Minibinder designs against a YkgJ family cysteine cluster protein

A leucine in one of the target's loops was the site's most distinctive residue, touched by both the first and second helices of the starting binder. The target was a YkgJ family cysteine cluster protein from the DPANN group, and the binder had 85 residues. All structures and binding effects here were computed, not measured.

Target sequence: MRHIPSGLCQLGWISCFGCCGHNFKDKETIAKAITKNTLEFHHHRRNNKSLVEFMNRHKDLRLAGICRNLVYDHKNGSIFCPLHPEQNKGKDHRIDHHYCDILHVCKTAFFYDLWDDKMKKDFIGFLRGKKKEGRLDWHSYSVGMANDSLLEEFEGLKWD

Starting binder: MTRYEKVDVLIEYNDRLKAIMEKMVARAERLGKPLTKKDEEQLRKIIDLTNRLQDALKRGDSEAVDSLIAELDSFIDSVSDELDN

A model of the two together, with the target as the first chain:
């Protein structure tokens, strides 16, 4: 069983980790945490350790406010969770990690799924515009998704 | 239901189910034992119920939502009583 994945998590030109943490630290501190996670992931893989062993490698679940399992994909320039069903042919290894907040609800993703195609396209255009203007990066996208500020800003532009 | 009411319902039930998952894990850790087959079946049922609730809310199926809420209320009460003992 798996939750229906949201396209907003991996847009191809930006990725989101907003559901994988709270009380996020600054961009530089999170980048260091993701780098550390990534090195530990490759080390575990080289030593033939299971995904379960990787996800349980630390007693505390987060560093700098983000999940210990968030890693960077150098080939695609994206941040992802190696336990996610999208990384494992549909099998959700996050269920094997009992401390994962697998039931977290991303409000923006939920509303996005309710929007018609025009509204969906408008939201993506809003995000692309912010990125083109230098007002959105991997860190501010994830924080803005997590605290609903991007949703609130977008809805304000639509004059509901 | 407005989109806000729909997402609030989903959040409420997912939060209650998270509490159950946390109690299952805490019990297993306290006992020094892995989760049982029954525990794993209940975790799979939790995931199934929340996915079905989310889908019913998204499609606006009020009858399915009411039925799933009744099933969730019964499940949560039953499992919570068991875990508290």

Each design was made from the best one so far, called the parent. All mutations were in the binder.

The first design put tyrosine in place of Met21, in helix 1, and was predicted to be a much looser binder than its parent. Methionine had rested against the target's Leu103, but the mutant could not be placed reliably. A rigid ring may have fitted poorly where a flexible chain had served.

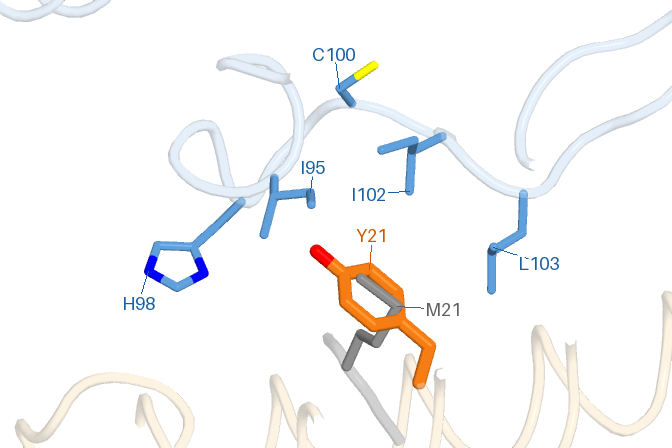
Tyrosine in place of Met21 near target His98 and Leu103, with the old side chain gray, the new one orange and the target's residues blue. Dashes in these pictures mark polar contacts in a single prediction; the discussion ignores those that don't recur across predictions.

With serine in place of Arg3, alanine in place of Leu35 and glutamate in place of both Thr50 and Gln54, predicted binding was far worse. Ser3 lacked arginine's salt bridge to the target's Glu155, and Ala35, in a loop, no longer reached target His98. Glu50 set a charge against the target's hydrophobic Leu103, plausibly a cost, though no mutation was isolated.

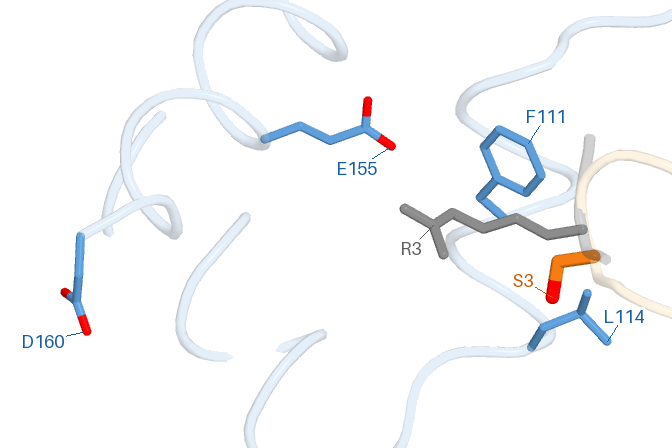
Serine in place of Arg3, with target Phe111, Leu114 and Glu155.

The modelled grip loosened greatly with phenylalanine in place of Leu10, in helix 1. The ring met the same target residues, Val105 and Phe110, but the binder's Lys6 lost target Phe110, its Ile11 lost target Val105, and its Arg3 traded target Glu155 for Leu114. The added bulk may have displaced the helix.

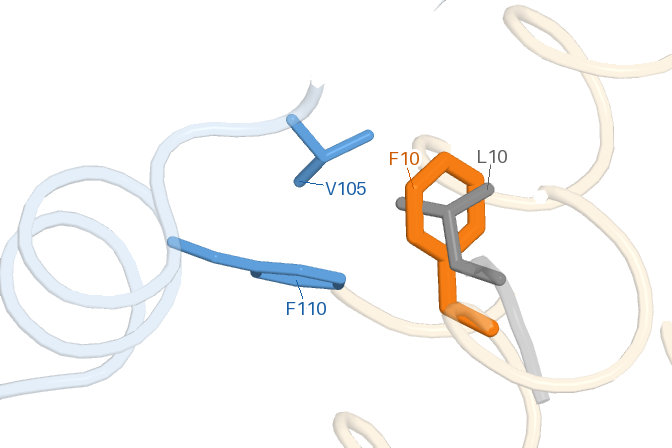
Phenylalanine in place of Leu10, with target Val105 and Phe110.

Judged against the parent, a design with glutamate in place of Arg3, leucine in place of Lys6, histidine in place of Leu10 and serine in place of Asn51 had a far looser predicted hold. No dependable complex emerged. The old residues had engaged the target's Arg2, His3, Val105, Phe110, Phe111 and Glu155. A polar ring at hydrophobic position 10 was one suspect.

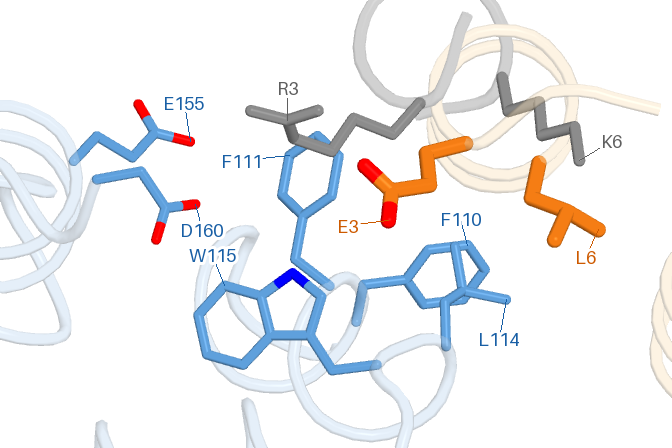
Glutamate in place of Arg3 and leucine in place of Lys6, with target Phe110, Phe111 and Glu155.

Tyrosine in place of Leu17, in helix 1, gave what was computed to be a much weaker binder. The ring lay against the target's Leu103, which leucine had only grazed. However, the binder's Leu10 and Asn14 lost target Val105, and its Lys18 lost a salt bridge to target Asp101. Fitting the ring in seemed to cost more than it gained.

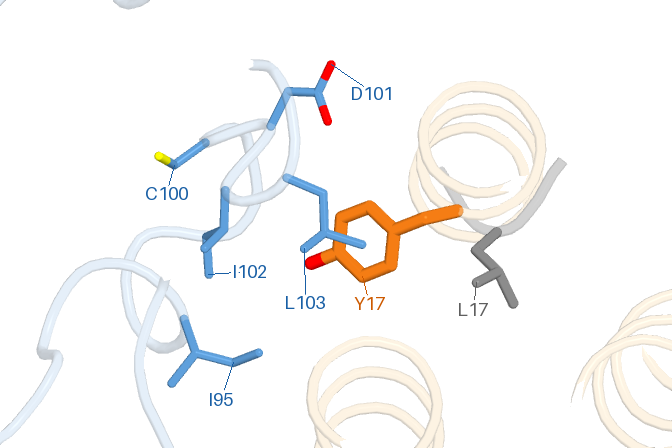
Tyrosine in place of Leu17, with target Asp101 and Leu103.

With lysine in place of Arg3, tyrosine in place of Lys18, glutamine in place of Ile47 and phenylalanine in place of Leu57, the binder was expected to bind far worse. Its position on the target was uncertain. Tyrosine could not reproduce Lys18's charge pairing with target Asp101, and glutamine was a polar substitute against target Met1 and Ile102. Either could have contributed.

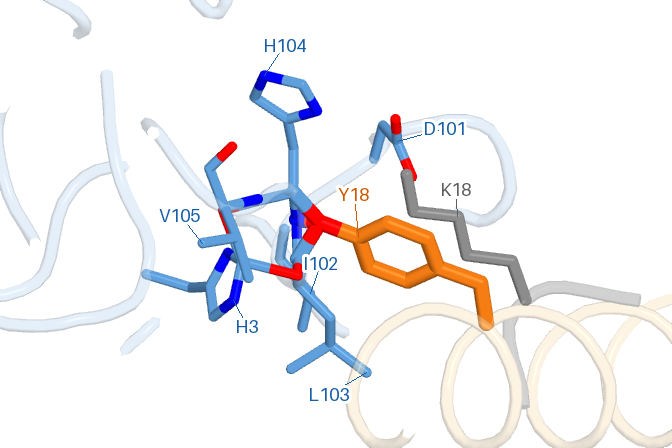
Tyrosine in place of Lys18, with target Asp101 and Leu103.

With lysine in place of Leu43, in helix 2, the predicted grip tightened. Leucine had made no lasting contact with the target. Lysine lay along target Ile95 and hydrogen-bonded to its backbone and to target His98. A long carbon chain tipped with a donor apparently suited this partly polar edge. This design became the parent.

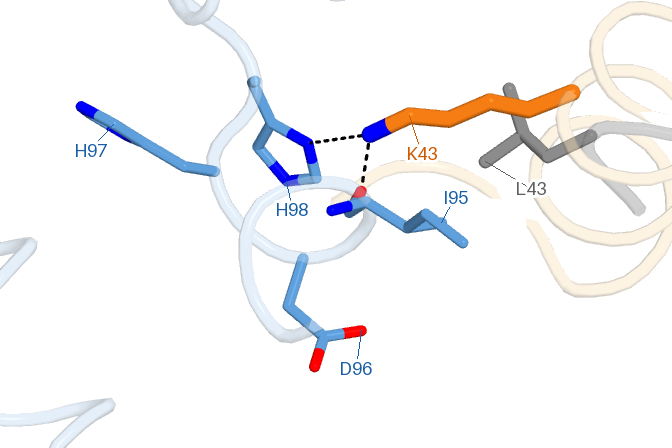
Lysine in place of Leu43, with target Ile95 and His98.

Against this parent, tyrosine in place of both Arg3 and Leu57, histidine in place of Lys6 and methionine in place of Leu10 left the modelled hold far looser. Met10 kept the target's Val105 and Phe110, and Tyr57, like leucine, only brushed Phe110. Positions 3 and 6 lost steady contact with the target, suggesting that the start of helix 1 had lifted away.

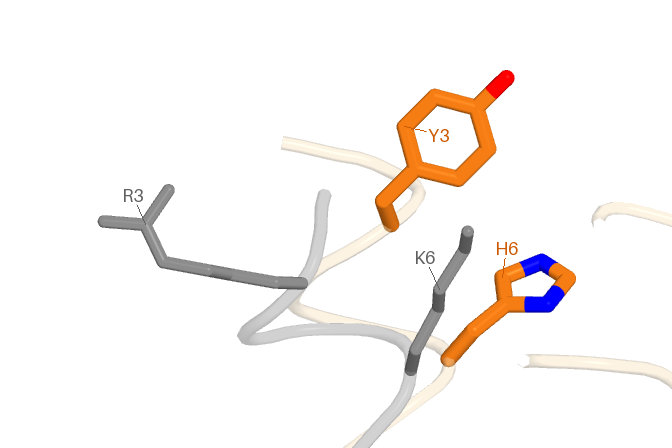
Tyrosine in place of Arg3 and histidine in place of Lys6, with the old binder laid onto the new pose and no target residue close enough to draw.

Glutamine in place of Tyr4, tyrosine in place of Val7, serine in place of Thr50 and glutamate in place of Gln54 together made a tighter predicted binder. Tyr7 kept valine's contacts with the target's Lys107, Phe110 and Phe111 and added Val105, plausibly covering this largely hydrophobic patch better. Position 4 switched its hydrogen bond from target Glu155 to Lys107. The binder's Arg3 gave up Glu155 for target Leu114 and Trp115. Ser50 only skimmed target Leu103, while Glu54 stayed against Phe110. No mutation could be credited alone, and all four passed into the new parent.

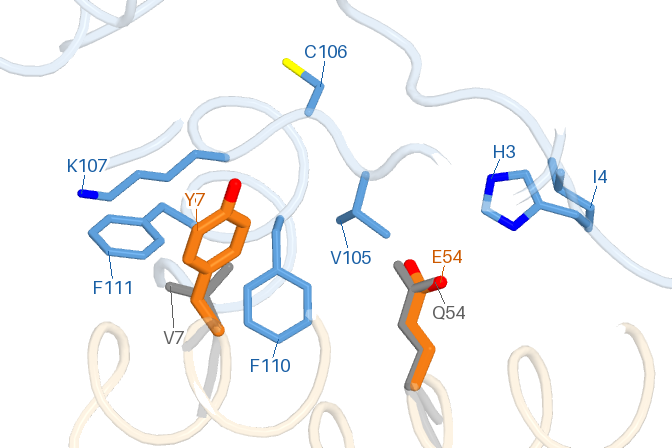
Tyrosine in place of Val7 and glutamate in place of Gln54, with target Val105, Lys107, Phe110 and Phe111.

With valine in place of Tyr7, isoleucine in place of Asn14, tyrosine in place of Met21 and glutamine in place of Asp61, predicted binding was worse. Position 7 lost the target's Val105. Ile14 reached that valine but could not make asparagine's hydrogen bond to the backbone of target Leu103. Tyr21 left Leu103 and only grazed target His98, while position 61 stayed clear of the interface.

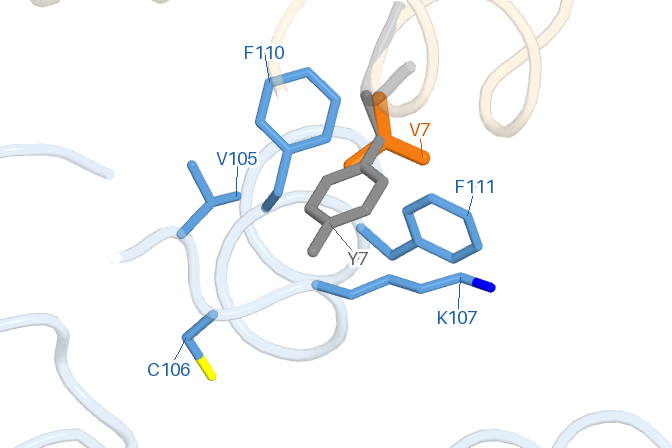
Valine in place of Tyr7, with target Val105, Lys107, Phe110 and Phe111.

The computed grip loosened with lysine in place of Gln4, isoleucine in place of both Leu49 and Glu54, and phenylalanine in place of Asn51. Lys4 lost the hydrogen bond to the target's Lys107, perhaps through repulsion between like charges. Ile54 hardly reached target Phe110, and the binder's Tyr7 slipped off target Val105. Phe51 added target His3 to its contact with Arg2, evidently without making up the difference.

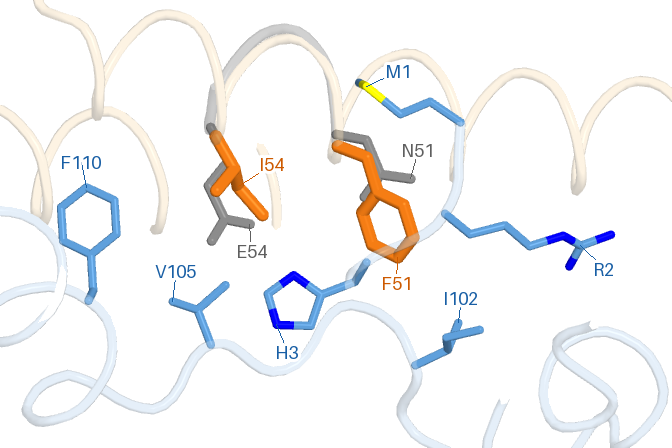
Phenylalanine in place of Asn51 and isoleucine in place of Glu54, with target Arg2, His3 and Phe110.

Judged against the parent, methionine in place of Arg3 made the predicted hold neither firmer nor looser. Both side chains lay against the target's Phe111, Leu114 and Trp115, so a positive charge seemed unnecessary there. The parent was kept.

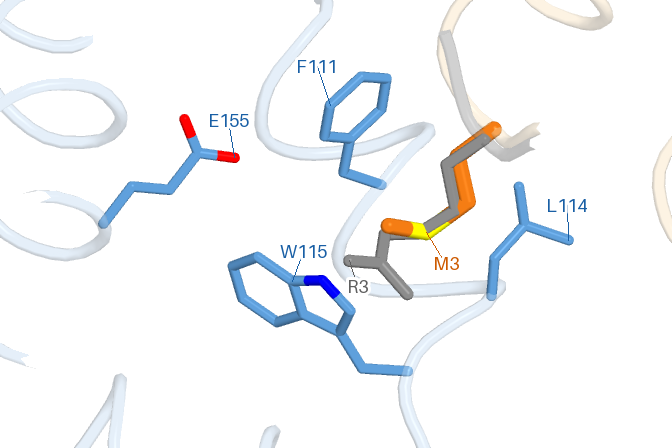
Methionine in place of Arg3, with target Phe111, Leu114 and Trp115.

Tyrosine in place of Arg3, methionine in place of Tyr7, leucine in place of Ile47 and asparagine in place of Ser50 produced a looser binder in the model. Positions 3 and 7 kept their partners, and Tyr3 added a hydrogen bond to the backbone of target Leu114. Leu47 gained target His3, and Asn50 settled against target Leu103. Although the binder's Gln4 lost target Phe111, the contacts did not clearly explain the decline.

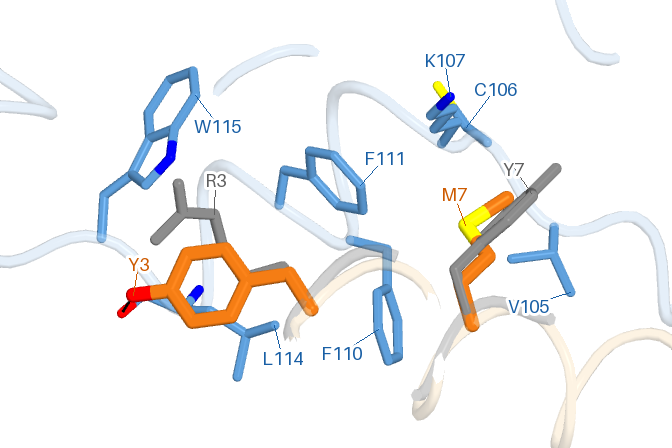
Methionine in place of Tyr7 and tyrosine in place of Arg3, with target Val105, Phe110, Phe111 and Leu114.

With aspartate in place of Arg3, valine in place of Ile11, threonine in place of Leu17 and tyrosine in place of Arg44, the binder was expected to bind about equally well. The shorter Asp3 kept only the target's Leu114, and Val11 drew back from target Val105. Tyr44 newly met target Ile95 and hydrogen-bonded to target Asp96, possibly offsetting those losses. The parent stayed.

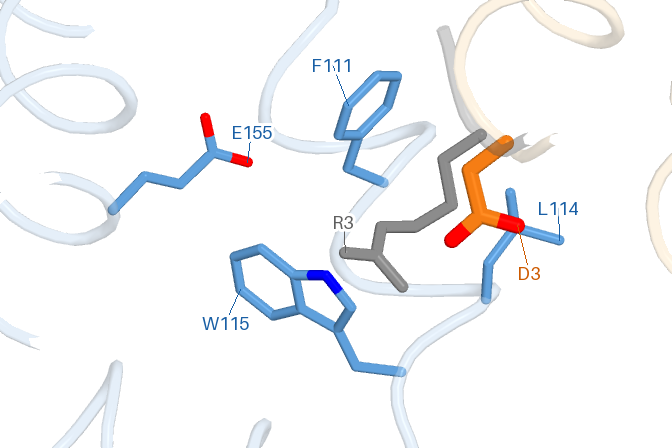
Aspartate in place of Arg3, with target Phe111, Leu114 and Trp115.

The predicted grip weakened with proline in place of Lys58, in helix 2. Proline still touched the target's Phe110 and Leu114, but the salt bridge to target Asp113 was gone. That loss, or proline's tendency to distort a helix, may have been responsible.

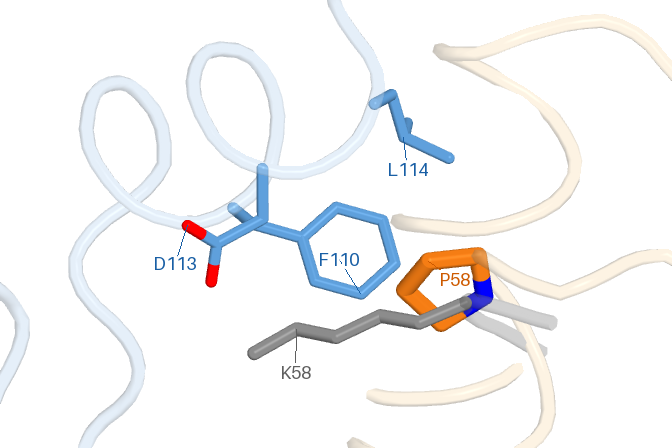
Proline in place of Lys58, with target Phe110, Asp113 and Leu114.

Compared with the parent, aspartate in place of Ser62, in helix 3, left the computed hold about the same. Neither residue engaged the target, which probably explained the lack of effect. The mutation was not kept.

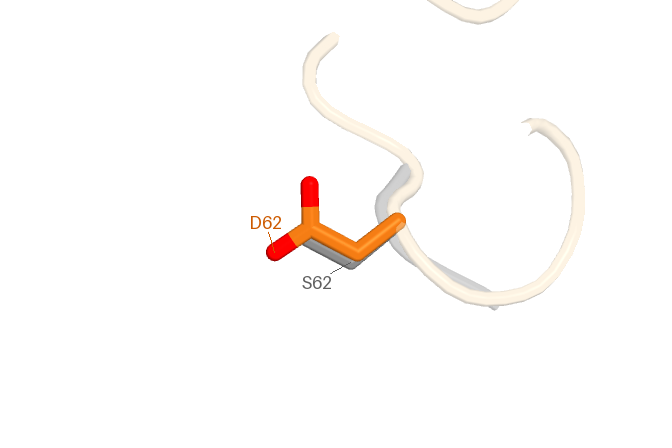
Aspartate in place of Ser62, with no target residue close enough to draw.

The best design overall carried Gln4, Tyr7, Lys43, Ser50 and Glu54. It was predicted to bind more tightly than the start, with a confidently modelled interface.

Final binder: MTRQEKYDVLIEYNDRLKAIMEKMVARAERLGKPLTKKDEEQKRKIIDLSNRLEDALKRGDSEAVDSLIAELDSFIDSVSDELDN

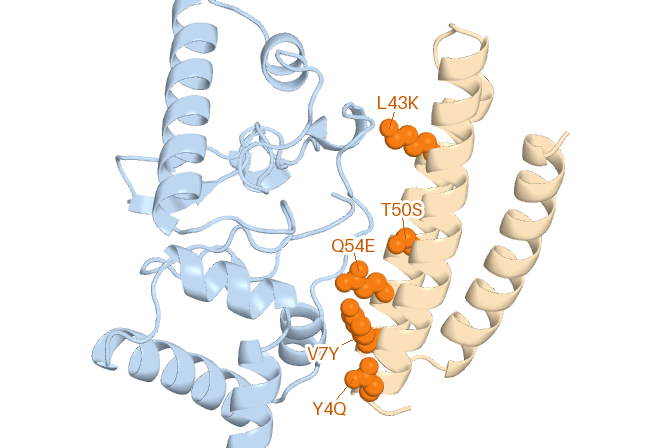
The final complex, with the target pale blue, the binder pale orange and the side chains that differ from the start as orange spheres.

The predictions favored a binder that covered two hydrophobic areas of the target. Over the target's Val105, Phe110 and Phe111, they favored leucine at binder position 10, isoleucine at 11 and, as part of a group of mutations, tyrosine at 7 with glutamine at 4. Around the target's Ile102 and Leu103, they favored the binder's nonpolar Met21, Ile46 and Ile47, with Asn14 bonding to the target backbone. At the edges they favored lysines: binder position 43 for the target's Ile95 backbone, 18 for its Asp101 and 58 for its Asp113. Binder position 3 accepted arginine or methionine, and the salt bridge to target Glu155 appeared dispensable. The predictions argued against aromatic rings at binder positions 10, 17 and 21, against proline at 58, and against assuming that an added contact meant a firmer hold.